# Shaping a minibinder against Treponema NAD(+) diphosphatase

This site on the NAD(+) diphosphatase from Treponema posed a mixed chemical problem. Aromatic rings and prolines lay among exposed backbone groups and side chains of both charges, so a binder had to cover nonpolar surface without stranding polar groups. Everything said here about structures and binding comes from computational prediction rather than measurement.

Target sequence: MDYYIFRSKDLLVRKDSHALPDEKTWLALRESKSVCDIFSETPYAYTAALLQDGAVDENYELIPIRSYFAEHDETESARAARAKGMLAWRRTYNFCPSCASPLADDEKLSARNCTNCGAQFFPRIEPCVIVLVTKGDKLLLAKHRTRNQNIHTCIAGFIEIGESAEQAVVREVHEEVGIEIKDLRYVGSQGWPFPDQLMLGFRAEYESGDIRVQESELVEAKWFTRDALPPFPKQGSMGWRLITGVYG

Starting binder, 89 residues: MQLLGERIMKKKSGKKVKVRLLMERSRKSIYRAKYDIYAGVRPENSNKYEHLFKLVARYEAPFDEEFKLDEKSIEKNFEEVKKVVEKLN

Predicted starting complex, target first:
């Protein structure tokens, strides 16, 4: 049984090892009423909860969940990502979008049922593409206007209704930077629980055009050589994997 | 959907209803989110809802998992719902 205990985006782990809390620690937190919003999924062998305000046990600390992803393999990271995503979804999905009645947990499925109309709802997963465009030995990186202002990263965006992932890659690159690309290649995917993205990673080669940024989204977009990279995303993200070429 | 608040209101007929104001994240980019406001309306003495309104009010903000709509905006939306409810029979 794994215990995923969060405060905001931070995960409770042991200071010495960054291991998850053991059952003894979990029971102590429950007995002291230090946790709320407790949720368990027996088939997945985990419990998730929110840590209430207050002191943390001297042997424990809160680390960004992104740091946990950097330190653990894909299987362990996916388990933590599930726990965070399910907790976030349950905190915001309490009333039926069809009739406004309360929702209740399904007895068997990872779902919530309307207590009035019987409609059933599953955790939201938002499909996204993220693409590294190359031009020879240069990488196309962009600085976003409203998020990660000090970091350059790959072009990314949501897949729109009716699109394939490949169509979304072509569209996002054209919309955000105004260039044409070729030789698209899928390189992998990642659940990204902030709170509910599925990141589909691509590489593509530059074909034609001059960079023309969509100023509502980007501050700038430029070609960088690997020996002169700007600050870029942390290890454990799809952006990091694309930029560094380490897939796994 | 997320609960923003609940109020008692009167229809044109004088009958009392309970209004539940709800918020849901709608279309967004990777970097920005949109939030739609809904109102569920039911007779005061019933658990069965008669109406669900999507209000025209839409809020856009930088994406934030912990986004909360401010109280002034919540009150404005309840006033808009009141105008609609007062016309129901």

Each variant was made from the best design so far, the incumbent, and compared with it. Replacements were always in the binder and carried forward only when a variant became the incumbent.

## R20E, R25M and R27K

Together, R20E, R25M and R27K were predicted to weaken binding greatly. In the incumbent, R20 on the second strand lay against target F95 and hydrogen-bonded to the backbone of target A100. Binder R25 only grazed the target, and loop residue R27 had no steady partner. The variant could not be placed reliably, so charge reversal at position 20 was a plausible but unproven cause.

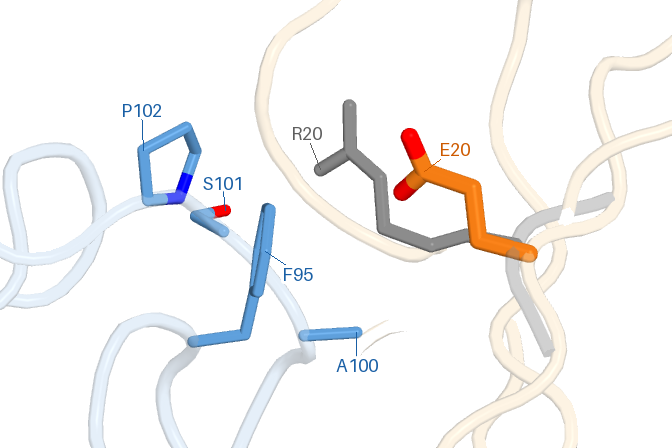
R20E, laid onto the incumbent's pose, with the old side chain gray, the new one orange and target F95, A100, S101 and P102 blue. Throughout, dashed lines are the polar contacts of just the one model drawn; only those that persist from model to model count as bonds in the text.

## E24N, K28G and Y49A

Computed binding went up with E24N, K28G and Y49A, and this variant became the incumbent. On the second strand, N24 gave up a salt bridge to target R124. In the binder's loops, G28 brushed target F158 as lysine had, while A49 lost the tyrosine's contact with target A100 and just reached C99.

Meanwhile, binder R27 gained a salt bridge to target E126 and a hydrogen bond to the I159 backbone, and binder R25 settled against target P195. Less bulk and a more flexible loop may have allowed closer seating, though no replacement was tested alone.

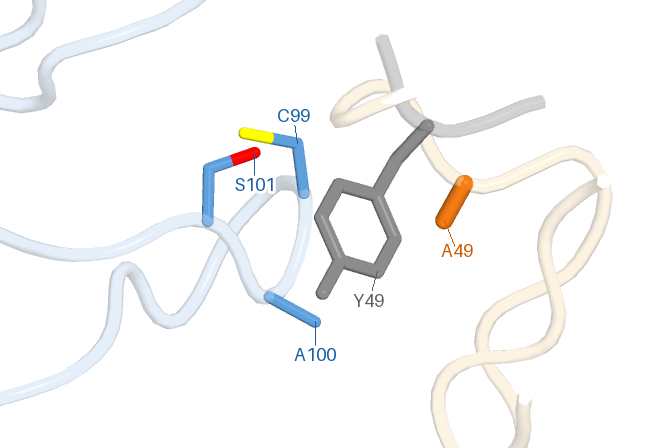
Y49A beside target C99, A100 and S101.

## S29N and R42M

The variant with S29N and R42M was predicted to bind more tightly and took over as incumbent. Loop residue S29 had skimmed target F158 and E217, whereas the longer asparagine rested against E217 and hydrogen-bonded to it, a natural pairing of amide and carboxylate. Position 42, on the third strand, made no lasting contact before or after.

Binder A49 also gained a backbone hydrogen bond with target C99, and target P102 exchanged contact with binder R20 for N47. N29 offered the more direct explanation, but M42 could have contributed.

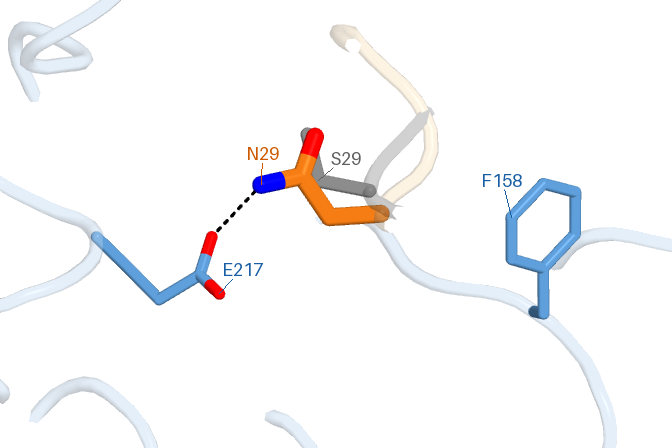
S29N with target F158 and E217.

## Q2H and L3V

Q2H with L3V underperformed in silico. On the first strand, H2 still touched target T92 but lost the backbone hydrogen bond that Q2 had made to it. V3, like leucine, met target F95. Because the lost bond joined main chains, the new side chains may have shifted the strand.

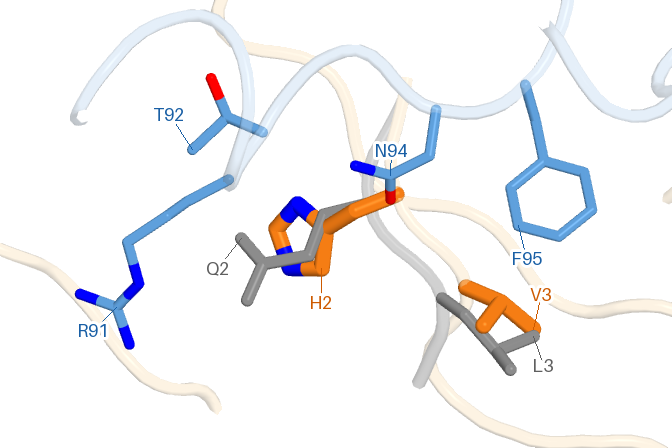
Q2H and L3V alongside target R91, T92, N94 and F95.

## L3V, N29A and Y31S

Computed binding fell sharply with L3V, N29A and Y31S. V3 stayed against target F95, but A29 lost the hydrogen bond to target E217. Loop residue Y31 had lain against target H144 and R147, hydrogen-bonding to H144, whereas serine hardly reached target T146 and R147. Binder I30 also left target A156 and G157 for E217. Trimming these side chains probably unseated the loop, although L3V could have shared the blame.

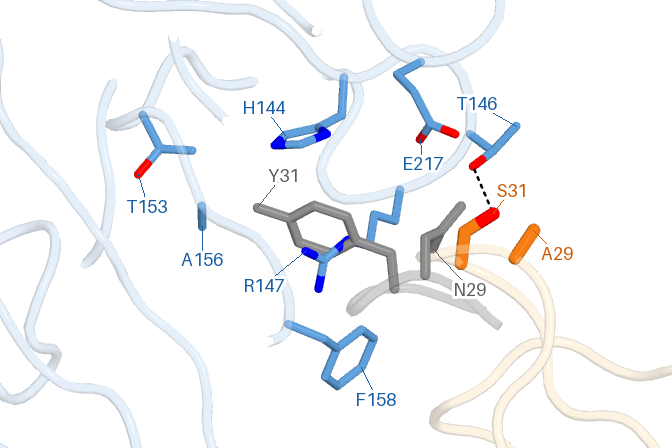
Y31S and N29A near target H144, T146, R147 and E217.

## M1I and A49F

M1I and A49F were predicted to weaken binding severely. On the first strand, M1 had paired its backbone with target N94 and F95. Isoleucine kept the contact with target P97 but paired with T92 instead. F49 exchanged the backbone bond to target C99 for contact with A100, and binder L22 came away from target F95 and A100. The added ring may have wedged the surfaces apart, an effect inseparable here from the altered strand pairing.

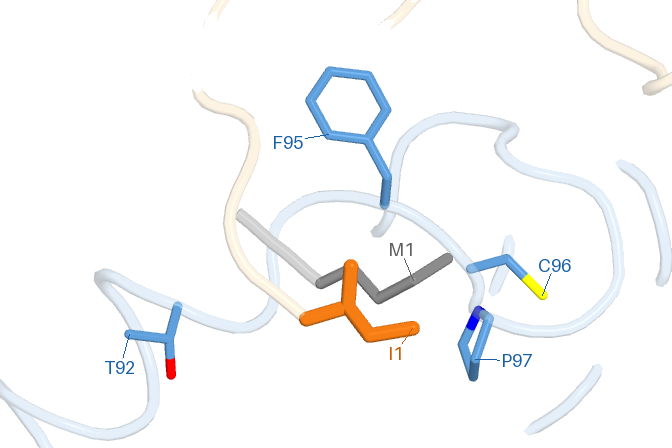
M1I beside target T92, F95, C96 and P97.

## M1Y, R20I and L22I

The combination of M1Y, R20I and L22I underperformed badly in silico. The original residues, on the first two strands, had together gripped target N94, F95, P97 and A100. No dependable bound arrangement emerged for the variant, so its contacts could not explain the loss. Hydrophobic character alone appeared insufficient for this patch.

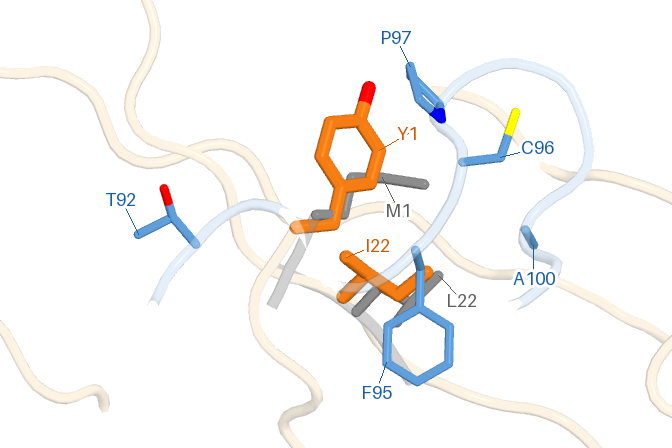
M1Y and L22I with target T92, F95, P97 and A100.

## R20K, F63Y and D64E

R20K, F63Y and D64E left computed binding about level. K20 remained against target F95 without the hydrogen bond to A100, suggesting that this bond was dispensable. In the binder loop, Y63 preserved the contacts with target F158 and P195, and E64 kept both the salt bridge to target R66 and the contact with F194. Each replacement conserved charge or aromatic character, which fitted the result.

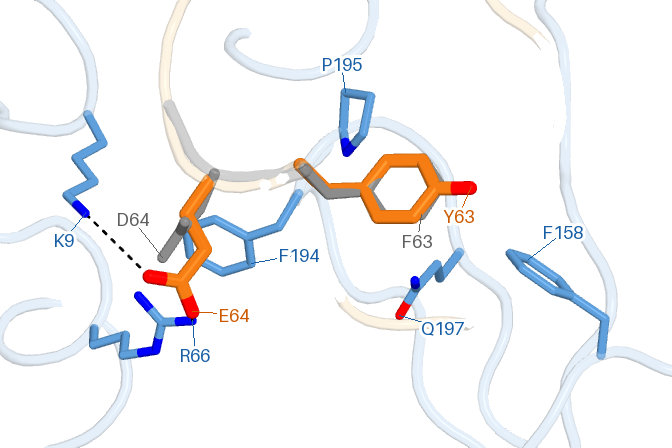
F63Y and D64E among target R66, F158, F194 and P195.

## R20S and E66D

With R20S and E66D, the design was predicted to bind more weakly. S20 still touched target F95 but no longer bonded to A100. Loop residue D66 lost the salt bridge to target R91 and hydrogen-bonded to target S8 instead. Binder A49 also lost its backbone pairing with target C99. Shorter reach at either replaced position could have been responsible.

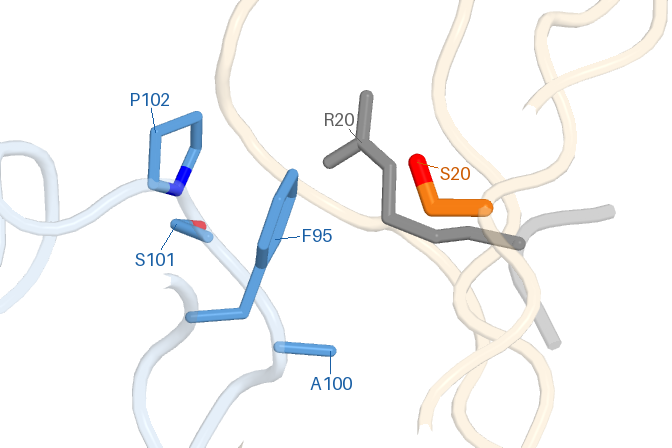
R20S near target F95, A100, S101 and P102.

## L22F, G40A and A49F

L22F, G40A and A49F sent computed binding steeply down. F22 retained leucine's contacts with target F95 and A100, and position 40 on the third strand still only grazed A100. F49 leaned on target C99 and A100 without alanine's backbone bond, while binder R20 lost its hold on target F95 and A100. All three replacements added volume around the same spot, making crowding a likely cause.

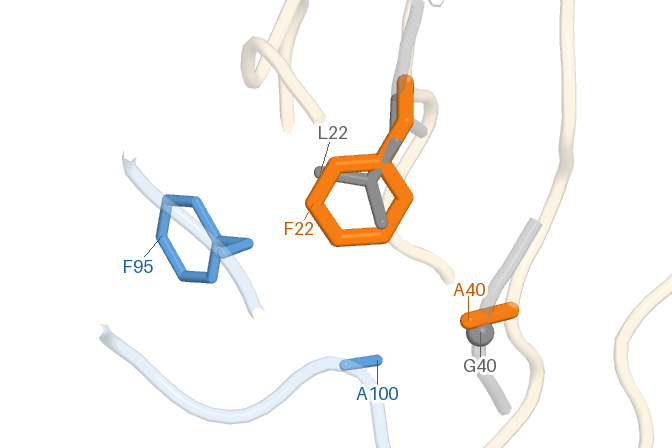
L22F and G40A facing target F95 and A100.

## M23Q, V56N and F63N

Predicted binding was essentially unchanged by M23Q, V56N and F63N. Neither strand position 23 nor loop position 56 engaged the target steadily in either form. N63 gave up the ring's packing against target F158 and P195, making only glancing contact with F194, P195 and Q197. An aromatic side chain therefore seemed unnecessary at binder position 63.

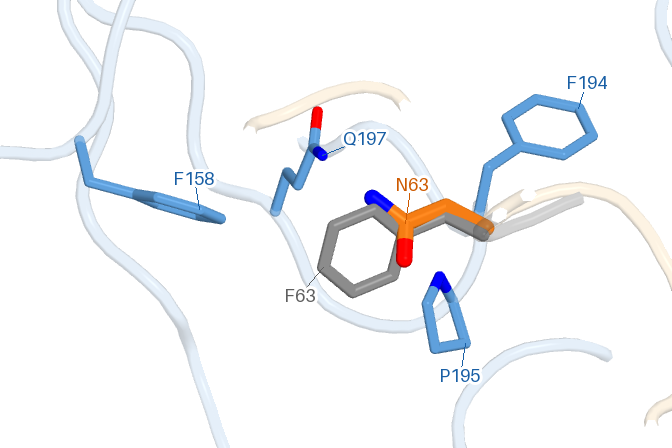
F63N with target F158, F194, P195 and Q197.

## K48R and D64Q

The K48R and D64Q variant roughly matched the incumbent in silico. Loop residue R48 lay against target N116, as lysine had. Neutral Q64 lost both the salt bridge to target R66 and the contact with F194, which suggested that these added little.

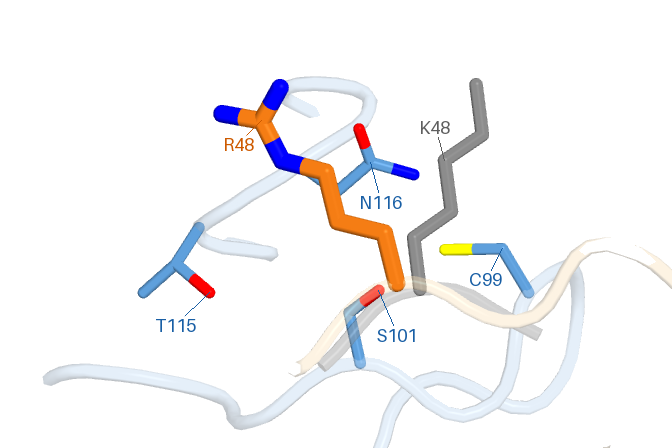
K48R beside target C99, S101, T115 and N116.

## L52T and D64W

Computed binding went down with L52T and D64W. On the fourth strand, L52 had rested on target S98, whereas the shorter threonine merely skimmed that loop. W64 left target R66 and F194 for T146. Since losing those contacts had been tolerated with Q64, tryptophan's bulk or the missing leucine was the likelier cause.

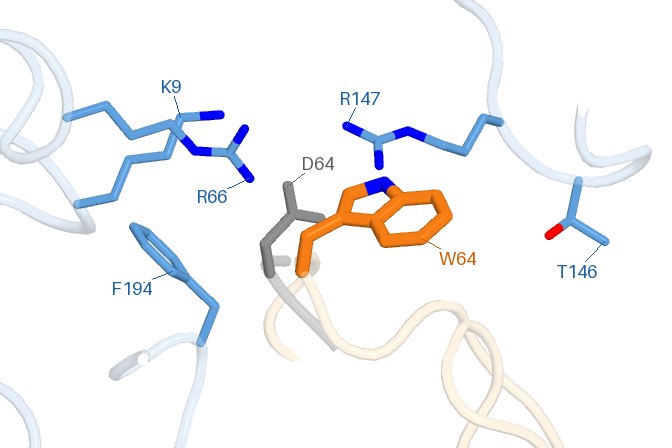
D64W near target R66, T146, R147 and F194.

## L3F, R27Y and N29S

L3F, R27Y and N29S were together predicted to weaken binding. F3 stayed on target F95. Y27 contacted target R124, E126 and F158 and hydrogen-bonded to D196, but lacked arginine's salt bridge to E126 and bond to the I159 backbone. Returning position 29 to serine removed the hydrogen bond to target E217. The new aromatic contacts apparently did not make up for the lost polar pairings.

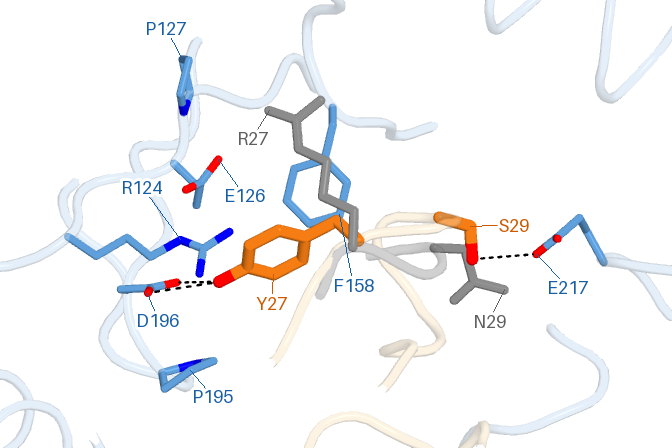
R27Y and N29S among target R124, E126, F158, D196 and E217.

## V56E and F63V

V56E with F63V outperformed the incumbent in silico and replaced it. E56, like valine, had no steady target partner. V63 sat against target F194, whereas phenylalanine had met F158 and P195. A compact nonpolar group may have fitted better, or the added charge may have acted indirectly; the contacts did not settle which.

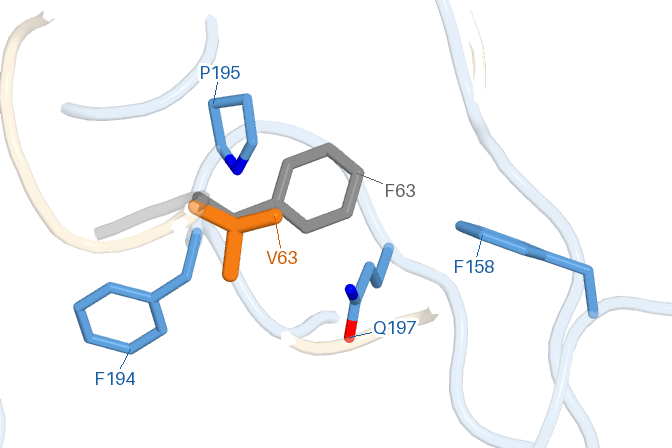
F63V beside target F158, F194, P195 and Q197.

## The design with E24N, K28G, S29N, R42M, Y49A, V56E and F63V

The best design overall carried these seven replacements. It was predicted to bind far more tightly than the start, with a confidently modelled interface.

Final sequence: MQLLGERIMKKKSGKKVKVRLLMNRSRGNIYRAKYDIYAGVMPENSNKAEHLFKLEARYEAPVDEEFKLDEKSIEKNFEEVKKVVEKLN

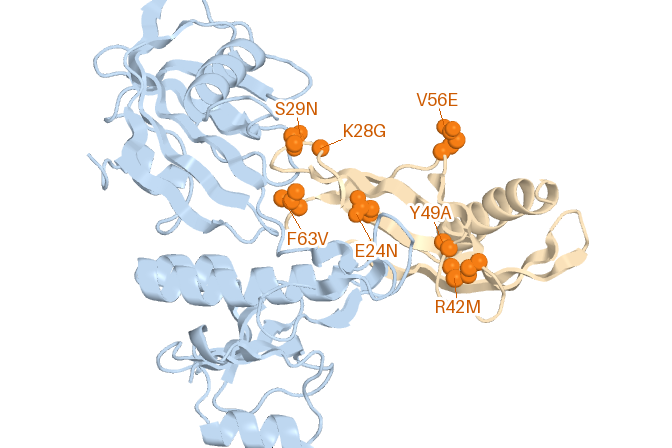
The whole final complex, with the target pale blue, the binder pale orange and side chains that differ from the start as orange spheres.

## What the predictions favored

Along the target stretch from T92 to P102, the predictions favored backbone pairing through binder M1, Q2 and a small A49. Leucines at binder positions 3 and 22 and a long basic residue at 20 covered target F95, while binder L52 rested on target S98.

On the neighboring surface, they favored binder R27 for target E126 and the I159 backbone, and an amide at 29 for target E217. Nonpolar binder I30 lay over target A156 to F158, and aromatic Y31 met target H144. The best design also placed a compact V63 against target F194, and paired binder R25 and E66 with target D196 and R91, respectively. Binder positions 23, 48, 56, 63 and 64 tolerated some variation.

Because replacements came in groups, the cautions remained inferences. The predictions argued against shifting the first strand, adding bulk around target A100, removing the positive charge at binder position 20 or 27, and shortening the side chains at 29 and 31.